Student: The target is a copper chaperone from Gammaproteobacteria: MFVIKVNGMSCGHCVSAITKALAELDKTAKIQIDKASQTVRFDGDADQEEVVLAIQEAGYDVVETTSA

The starting antibody Fv, numbered sequentially along each chain, is: VH: EVQLVESGAEVKKPGASVKVSCKASGYTFTEYYMHWVRQAPGQRLEWMGWINPDSGRTKYSQKFQDRVTITRDTSASTAYMELSSLRSEDTAIYYCARDLRPYDPRRRRYQILPLAYWGQGTLVTVSS VL: QSALTQPASVSGSPGQSITISCTGTSSDIGGNDYVSWFQQHPGKAPKLMLYDVSKRPSGVSSRFSGSKSGNTASLTISGLQAEDEADYYCSSRVRPLISVFGGGTKLTVL

Folding the sequences together gives this model.
Amino acid sequence: MFVIKVNGMSCGHCVSAITKALAELDKTAKIQIDKASQTVRFDGDADQEEVVLAIQEAGYDVVETTSA
Amino acid sequence: EVQLVESGAEVKKPGASVKVSCKASGYTFTEYYMHWVRQAPGQRLEWMGWINPDSGRTKYSQKFQDRVTITRDTSASTAYMELSSLRSEDTAIYYCARDLRPYDPRRRRYQILPLAYWGQGTLVTVSS
Amino acid sequence: QSALTQPASVSGSPGQSITISCTGTSSDIGGNDYVSWFQQHPGKAPKLMLYDVSKRPSGVSSRFSGSKSGNTASLTISGLQAEDEADYYCSSRVRPLISVFGGGTKLTVL
């Protein structure tokens, strides 16, 4: 499971955009996005690199990542 | 210096398989994705797939997914691409190419040098 | 599979500037800034000339520059030299770690 700190998540559209981008990596992945803490949690069949790139390609800056 | 050295040219008959190797040196093999890209005579570069050498995880082009297998041997710092059920249109030069460095949050910037290092290419000829 | 559209050939005289276009869609060039350009001389592997639209790897001449507007990326070579005669390919990421390539442009230096 990856925990990704992301800048610029200020509205509900960011949640749906990031969720859609990450679901394309693994449709069965568990995806949790918390705007208050600006974090994305991803538990699925993908490398951290794929998750980071998907978030960046959706238009959001990745600040920090950790494995949980 | 980073080097990717591929195996020698091969001549195959239709229906056979070919396995091309790509030996990496000058860097930590498991830290970078390895891609396979082919180029038929006079045609565009065509992406075939990648491997994460650390985990062995792969992703394949939809065109090739039924016939291609990408593997690695981490102790030999070598990636392999096997293409089965060869046809004459598979005649091409097959390249390995190293992709971006894994994300490092301690550096605050992600260094991305996509496909900066290539093997010399392996000519595979498929003929009756 | 999607392909990027490039002119088949372009030519210029020594000292001139030339521009090679690479046209895609909102799903690739228009959707992100992960656009690269490769130079390929006959019998050689491709060499990365530009990445992230306009960034040059170490050792690539400043005569090579890049830009993007909408769904079209451009490679510009200024001060054209005989050694620039080669095939040039654009690429764009369509998904993480997955790229598509243009059909290539043959540059002739007259």

Tutor: Every structure and outcome here is a prediction, and none comes from measurement.

Student: What happens with light-chain Tyr34 to Gly?

Tutor: The tyrosine hydrogen-bonds to target Gln56 and rests against Glu57. Predicted binding is weaker with glycine. No reliable pose emerges, but losing the side chain presumably costs both contacts.

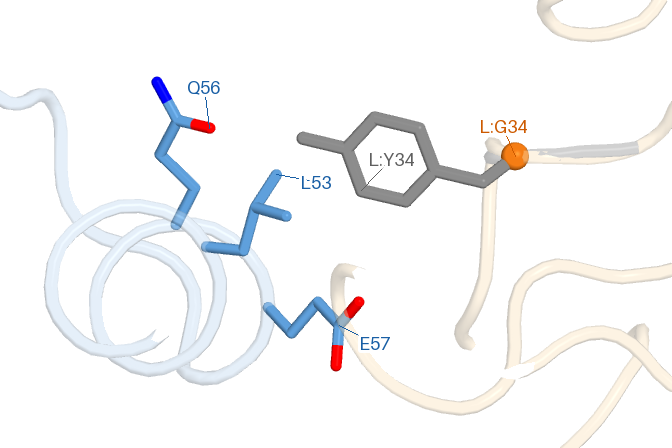
Light-chain Tyr34 to Gly, overlaid on the earlier pose, with the old side chain gray, the new residue orange and target Leu53, Gln56 and Glu57 blue. In every panel, a dashed line is a polar contact in that particular model; the discussion ignores those that don't recur across predictions.

Student: And light-chain Tyr34 to Phe with Leu97 to Thr?

Tutor: Besides the tyrosine's contacts, this involves the leucine's packing against target Leu53. Predicted binding is far weaker, and the pose is uncertain. The missing tyrosine hydroxyl or the smaller, more polar threonine could be responsible.

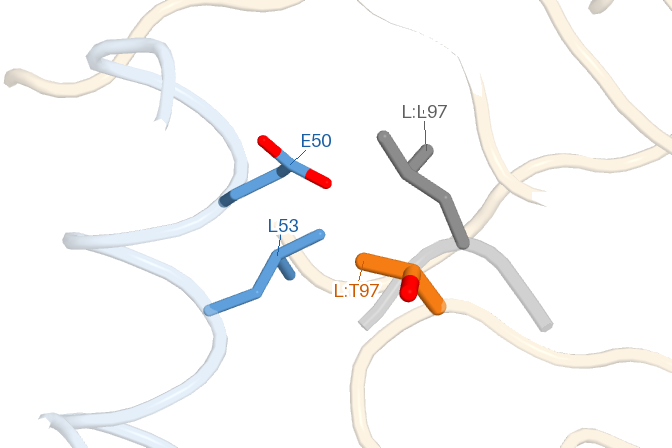
Light-chain Leu97 to Thr beside target Glu50 and Leu53.

Student: What about heavy-chain Leu100 to Val with Arg101 to Leu?

Tutor: The leucine grazes target Leu53, and the arginine grazes Glu49. The calculation disfavors this variant and cannot place it confidently. Such faint contacts explain little, though losing positive charge near an acidic surface may matter.

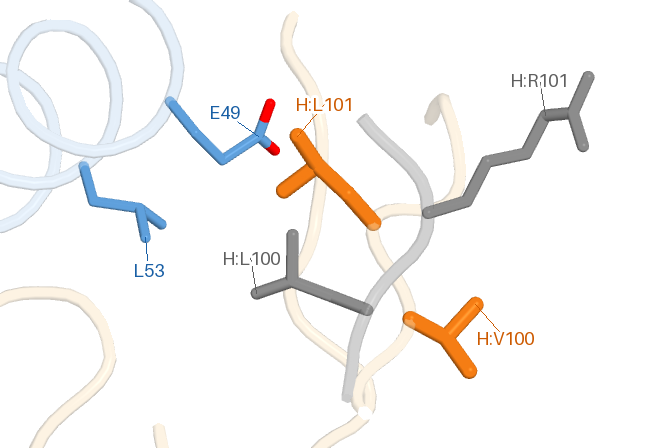
Heavy-chain Leu100 to Val and Arg101 to Leu, overlaid near target Glu49 and Leu53.

Student: Suppose we combine heavy-chain Arg101 to His and light-chain Leu97 to His?

Tutor: The originals brush target Glu49 and pack against Leu53, respectively. Predicted binding is greatly reduced, with no dependable pose. Polar histidine may suit target Leu53 poorly, but the two effects cannot be separated.

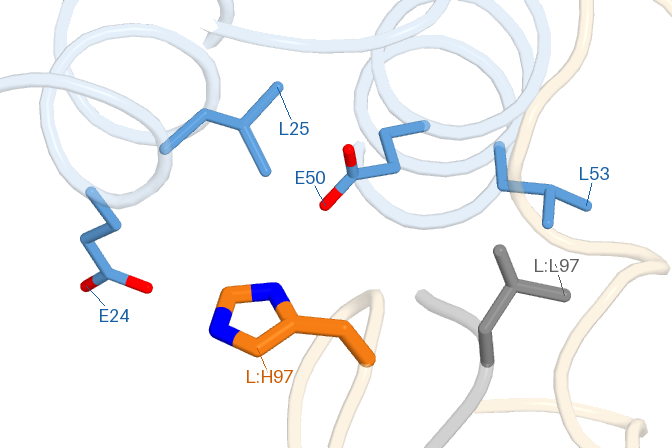
Light-chain Leu97 to His, overlaid near target Leu25, Glu50 and Leu53.

Student: How does heavy-chain Tyr103 to Gly fare?

Tutor: This tyrosine lies against target Thr65 and makes a backbone hydrogen bond to Glu49. Glycine is strongly disfavored by the calculation. Its contacts are unresolved; it may make the CDR-H3 loop too flexible.

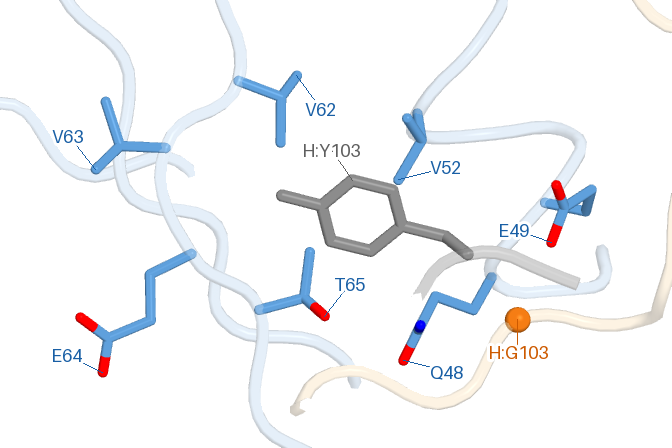
Heavy-chain Tyr103 to Gly, overlaid near target Glu49, Val52 and Thr65.

Student: And heavy-chain Tyr33 to Asn?

Tutor: The tyrosine hydrogen-bonds to target Asp47 and packs against both Asp47 and Glu49. Predicted binding is much weaker. The pose is unreliable, but asparagine is probably too short to replace the ring and hydroxyl.

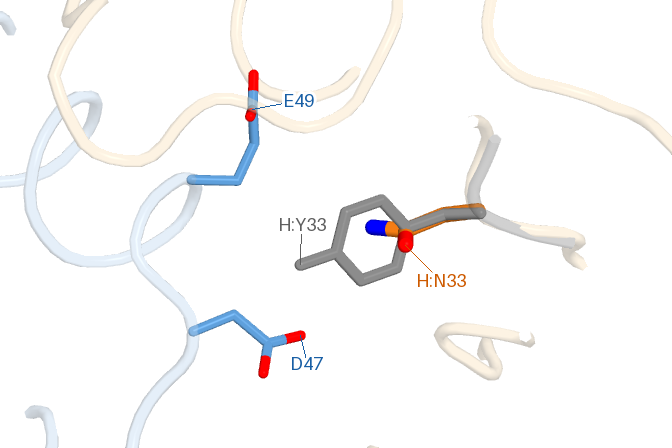
Heavy-chain Tyr33 to Asn, overlaid near target Asp47 and Glu49.

Student: What of heavy-chain Asp54 to Glu with light-chain Arg95 to Ile?

Tutor: The aspartate has no lasting target contact, and the arginine only skims target Glu57. Predicted binding is reduced. Without a trustworthy pose, the contacts offer no clear explanation.

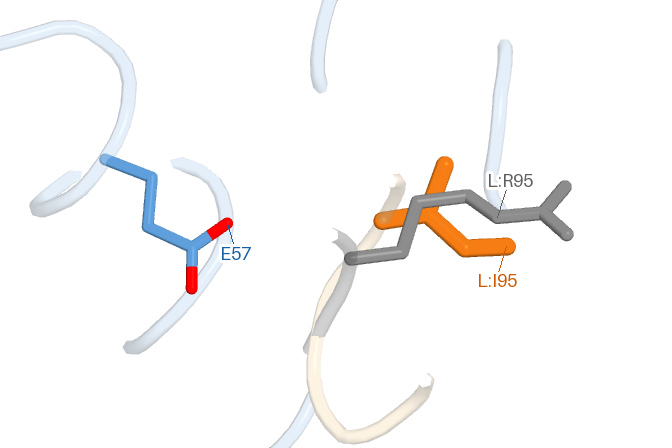
Light-chain Arg95 to Ile beside target Glu57.

Student: What does heavy-chain Tyr33 to Arg do?

Tutor: It replaces the ring lying against target Asp47 and Glu49, and predicted binding is weaker. No convincing pose results. Complementary charge apparently cannot make up for the tyrosine's shape and hydrogen bonding.

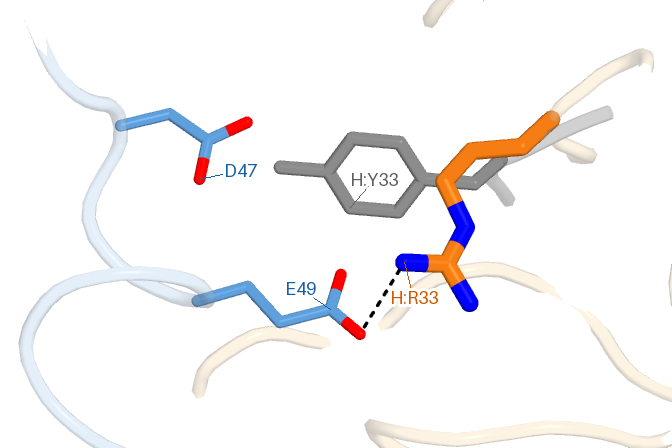
Heavy-chain Tyr33 to Arg beside target Asp47 and Glu49.

Student: And light-chain Arg95 to Ile alone?

Tutor: That arginine just reaches target Glu57. The substitution is disfavored by the calculation, so the starting design remains the current lead. The pose is uncertain, but the arginine may supply longer-range attraction to the acidic target.

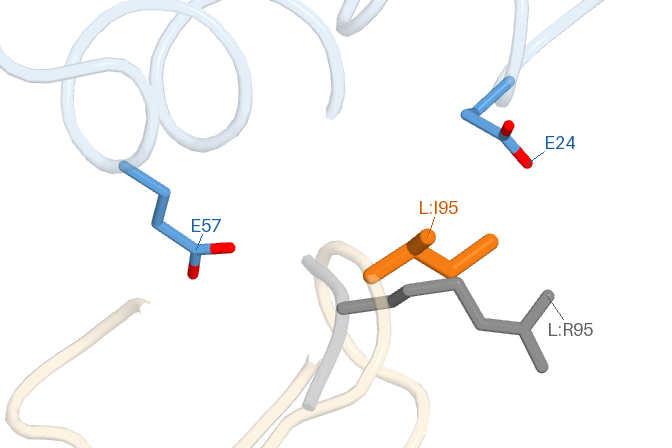
Light-chain Arg95 to Ile beside target Glu24 and Glu57.

Student: What about heavy-chain Lys59 to Arg with Pro102 to Arg?

Tutor: The lysine forms a salt bridge with target Glu50, while the proline grazes Glu49. Predicted binding is stronger, and this variant becomes the current lead. Heavy-chain Arg59 keeps the bridge and adds a hydrogen bond to the backbone of target Asp45, whereas Arg102 finds no steady partner here. Arginine's broader hydrogen-bonding group at 59 may help, as may the added charge at 102.

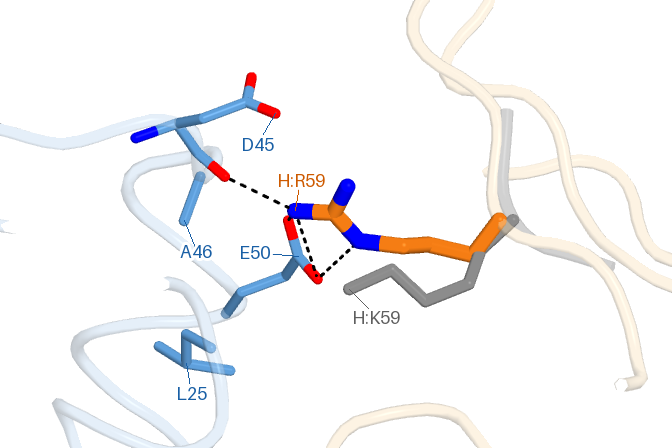
Heavy-chain Lys59 to Arg beside target Asp45, Ala46 and Glu50.

Student: How about heavy-chain Tyr103 to Leu with Tyr110 to Phe?

Tutor: In the current lead, Tyr103 no longer holds a steady contact, and Tyr110 only brushes target Gln56. Predicted binding is improved, and both substitutions are kept. Heavy-chain Phe110 packs against target Val52 and Leu53, Leu103 lightly touches target Glu49, and heavy-chain Tyr33 gains a hydrogen bond to that glutamate. Covering the helix's hydrophobic patch plausibly helps, though neither substitution is tested alone.

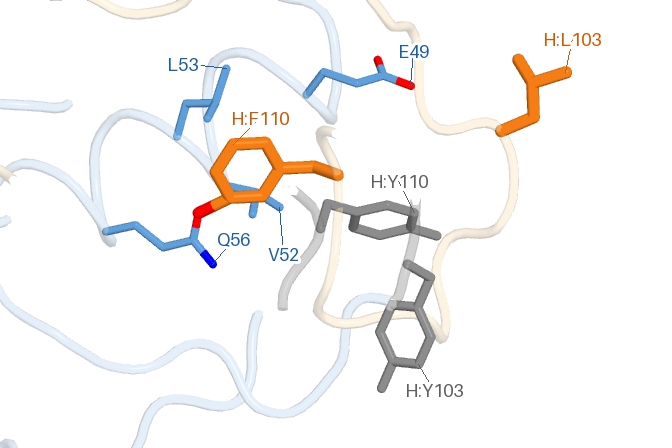
Heavy-chain Tyr103 to Leu and Tyr110 to Phe, overlaid in the new pose near target Glu49, Val52, Leu53 and Gln56.

Student: And heavy-chain Pro105 to Ile?

Tutor: The proline makes only glancing contact with target Thr65. The calculation favors isoleucine, which joins the current lead. It settles against target Glu49, Val52 and Leu53. Heavy-chain Phe110 gives up target Val52, while heavy-chain Arg108 gains a salt bridge with target Asp61. Isoleucine probably fits the hydrophobic patch well, and removing proline may let the loop rearrange.

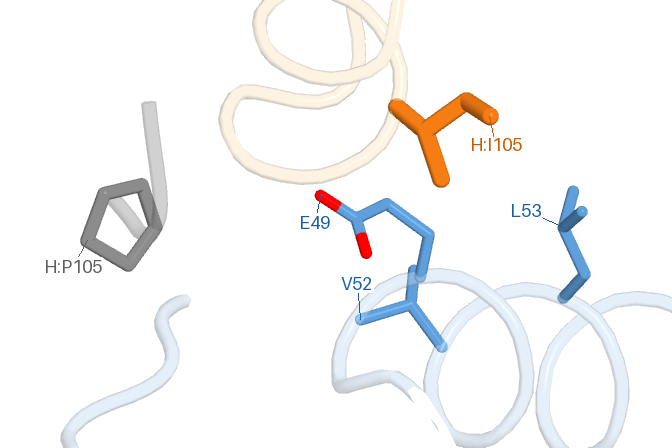
Heavy-chain Pro105 to Ile, overlaid in the new pose near target Glu49, Val52 and Leu53.

Student: What follows from heavy-chain Leu100 to Lys?

Tutor: The leucine now has no stable target contact. Predicted binding is far weaker. Lysine has none either, but heavy-chain Ile105 loses target Glu49 and Val52, which heavy-chain Leu103 and Phe110 respectively take up, and the bridge to target Asp61 disappears. This suggests that the leucine supports the loop's shape.

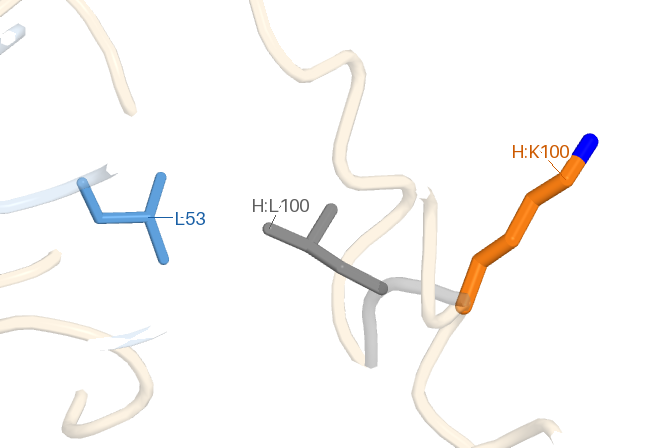
Heavy-chain Leu100 to Lys with target Leu53.

Student: And heavy-chain Asn52 to Ser?

Tutor: The asparagine hydrogen-bonds to target Asp47. With serine, predicted binding is reduced. It scarcely reaches that aspartate, probably because it is shorter, and light-chain Arg93 also loses its packing against target Glu57.

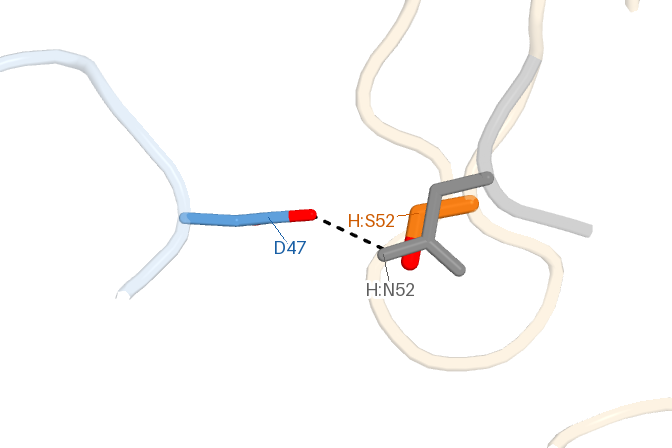
Heavy-chain Asn52 to Ser beside target Asp47.

Student: What about heavy-chain Asn52 to His with light-chain Arg95 to Lys?

Tutor: The asparagine bonds to target Asp47, and the arginine skims Glu24 and Glu57. The calculation strongly disfavors the pair and yields no reliable pose. Histidine may fit the asparagine's site badly, although the lysine could contribute.

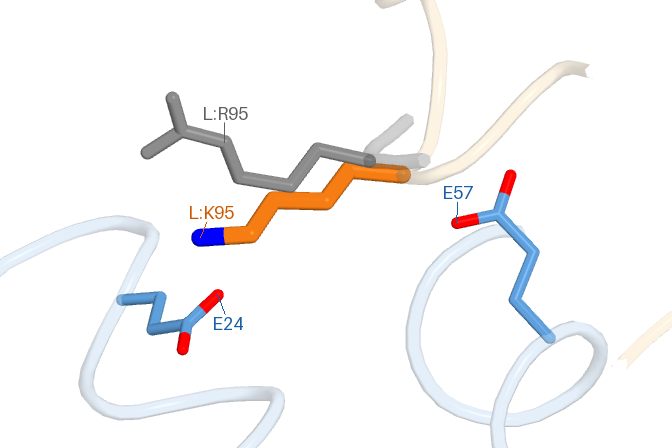
Light-chain Arg95 to Lys, overlaid near target Glu24 and Glu57.

Student: How does heavy-chain Tyr33 to Leu do?

Tutor: The tyrosine now hydrogen-bonds to target Asp47 and Glu49 and leans on the latter. Predicted binding is greatly reduced, and the placement is uncertain. As with asparagine and arginine, the likely problem is losing a ring that both packs and positions a hydroxyl.

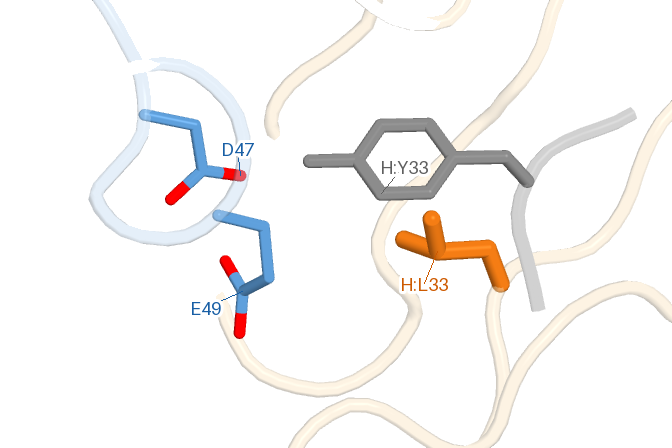
Heavy-chain Tyr33 to Leu beside target Asp47 and Glu49.

Student: And heavy-chain Arg102 to Ile with Ile105 to Pro?

Tutor: In the current lead, the arginine packs against target Glu49 and forms a salt bridge with it, while the isoleucine covers Glu49, Val52 and Leu53. Predicted binding is much weaker, and the pose shifts. Heavy-chain Ile102 still touches target Glu49 but cannot pair with its charge, and the proline makes no steady contact. The bridge to target Asp61 goes, as does the contact of light-chain Pro96 with target Glu57. Lost charge pairing and lost packing may both matter.

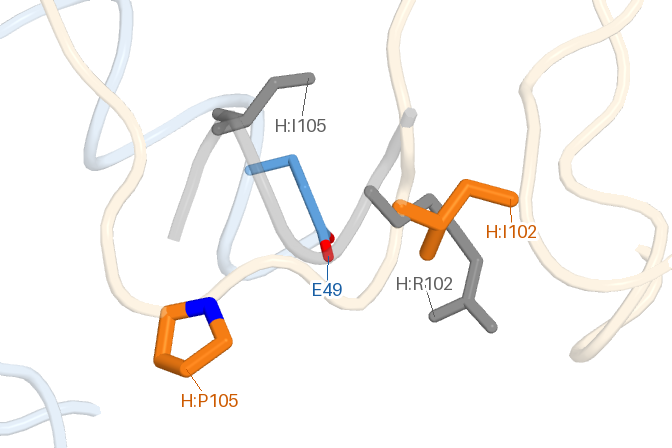
Heavy-chain Arg102 to Ile and Ile105 to Pro, overlaid in the new pose near target Glu49.

Student: Which design is best overall?

Tutor: The one carrying heavy-chain Lys59 to Arg, Pro102 to Arg, Tyr103 to Leu, Pro105 to Ile and Tyr110 to Phe. Its predicted binding is far stronger than the starting design's, with moderate confidence in the modelled interface. Its sequence is: VH: EVQLVESGAEVKKPGASVKVSCKASGYTFTEYYMHWVRQAPGQRLEWMGWINPDSGRTRYSQKFQDRVTITRDTSASTAYMELSSLRSEDTAIYYCARDLRRLDIRRRRFQILPLAYWGQGTLVTVSS VL: QSALTQPASVSGSPGQSITISCTGTSSDIGGNDYVSWFQQHPGKAPKLMLYDVSKRPSGVSSRFSGSKSGNTASLTISGLQAEDEADYYCSSRVRPLISVFGGGTKLTVL

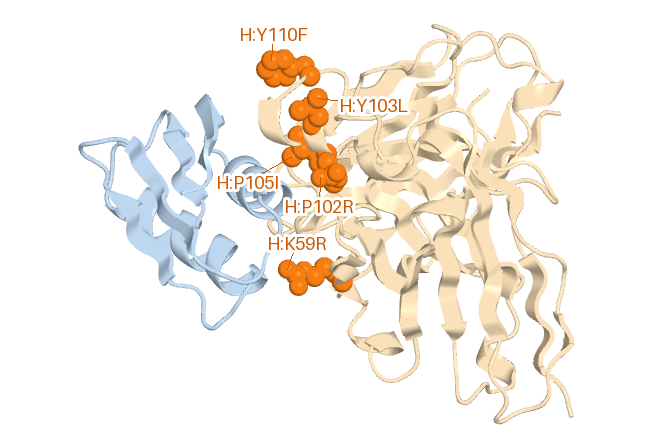
The whole final complex, with the target pale blue, the binder pale orange and side chains that differ from the start as orange spheres.

Student: So what does this target want from a binder?

Tutor: The predictions favor positive charges and hydrogen-bond donors around a small hydrophobic patch. Heavy-chain Arg57 pairs with target Asp45 and Asp47, Arg59 with target Glu50, Arg102 and Arg106 with target Glu49, and Arg108 with target Asp61. Light-chain Arg93 pairs with target Glu57. Near target Asp47, shape also seems to count: heavy-chain Tyr33 and Asn52 are preferred over every replacement tried.

The patch around target Val52 and Leu53 suits nonpolar side chains, supplied by heavy-chain Ile105 and light-chain Pro96 and Leu97. Nearby, the rings of heavy-chain Trp50 and light-chain Tyr34 lie against target Glu50 and Glu57, respectively.

The predictions argue against glycine at heavy-chain 103 or light-chain 34, lysine at heavy-chain 100, proline at heavy-chain 105 and isoleucine at light-chain 95. Even residues that hardly touch the target can matter, perhaps through charge or loop shape.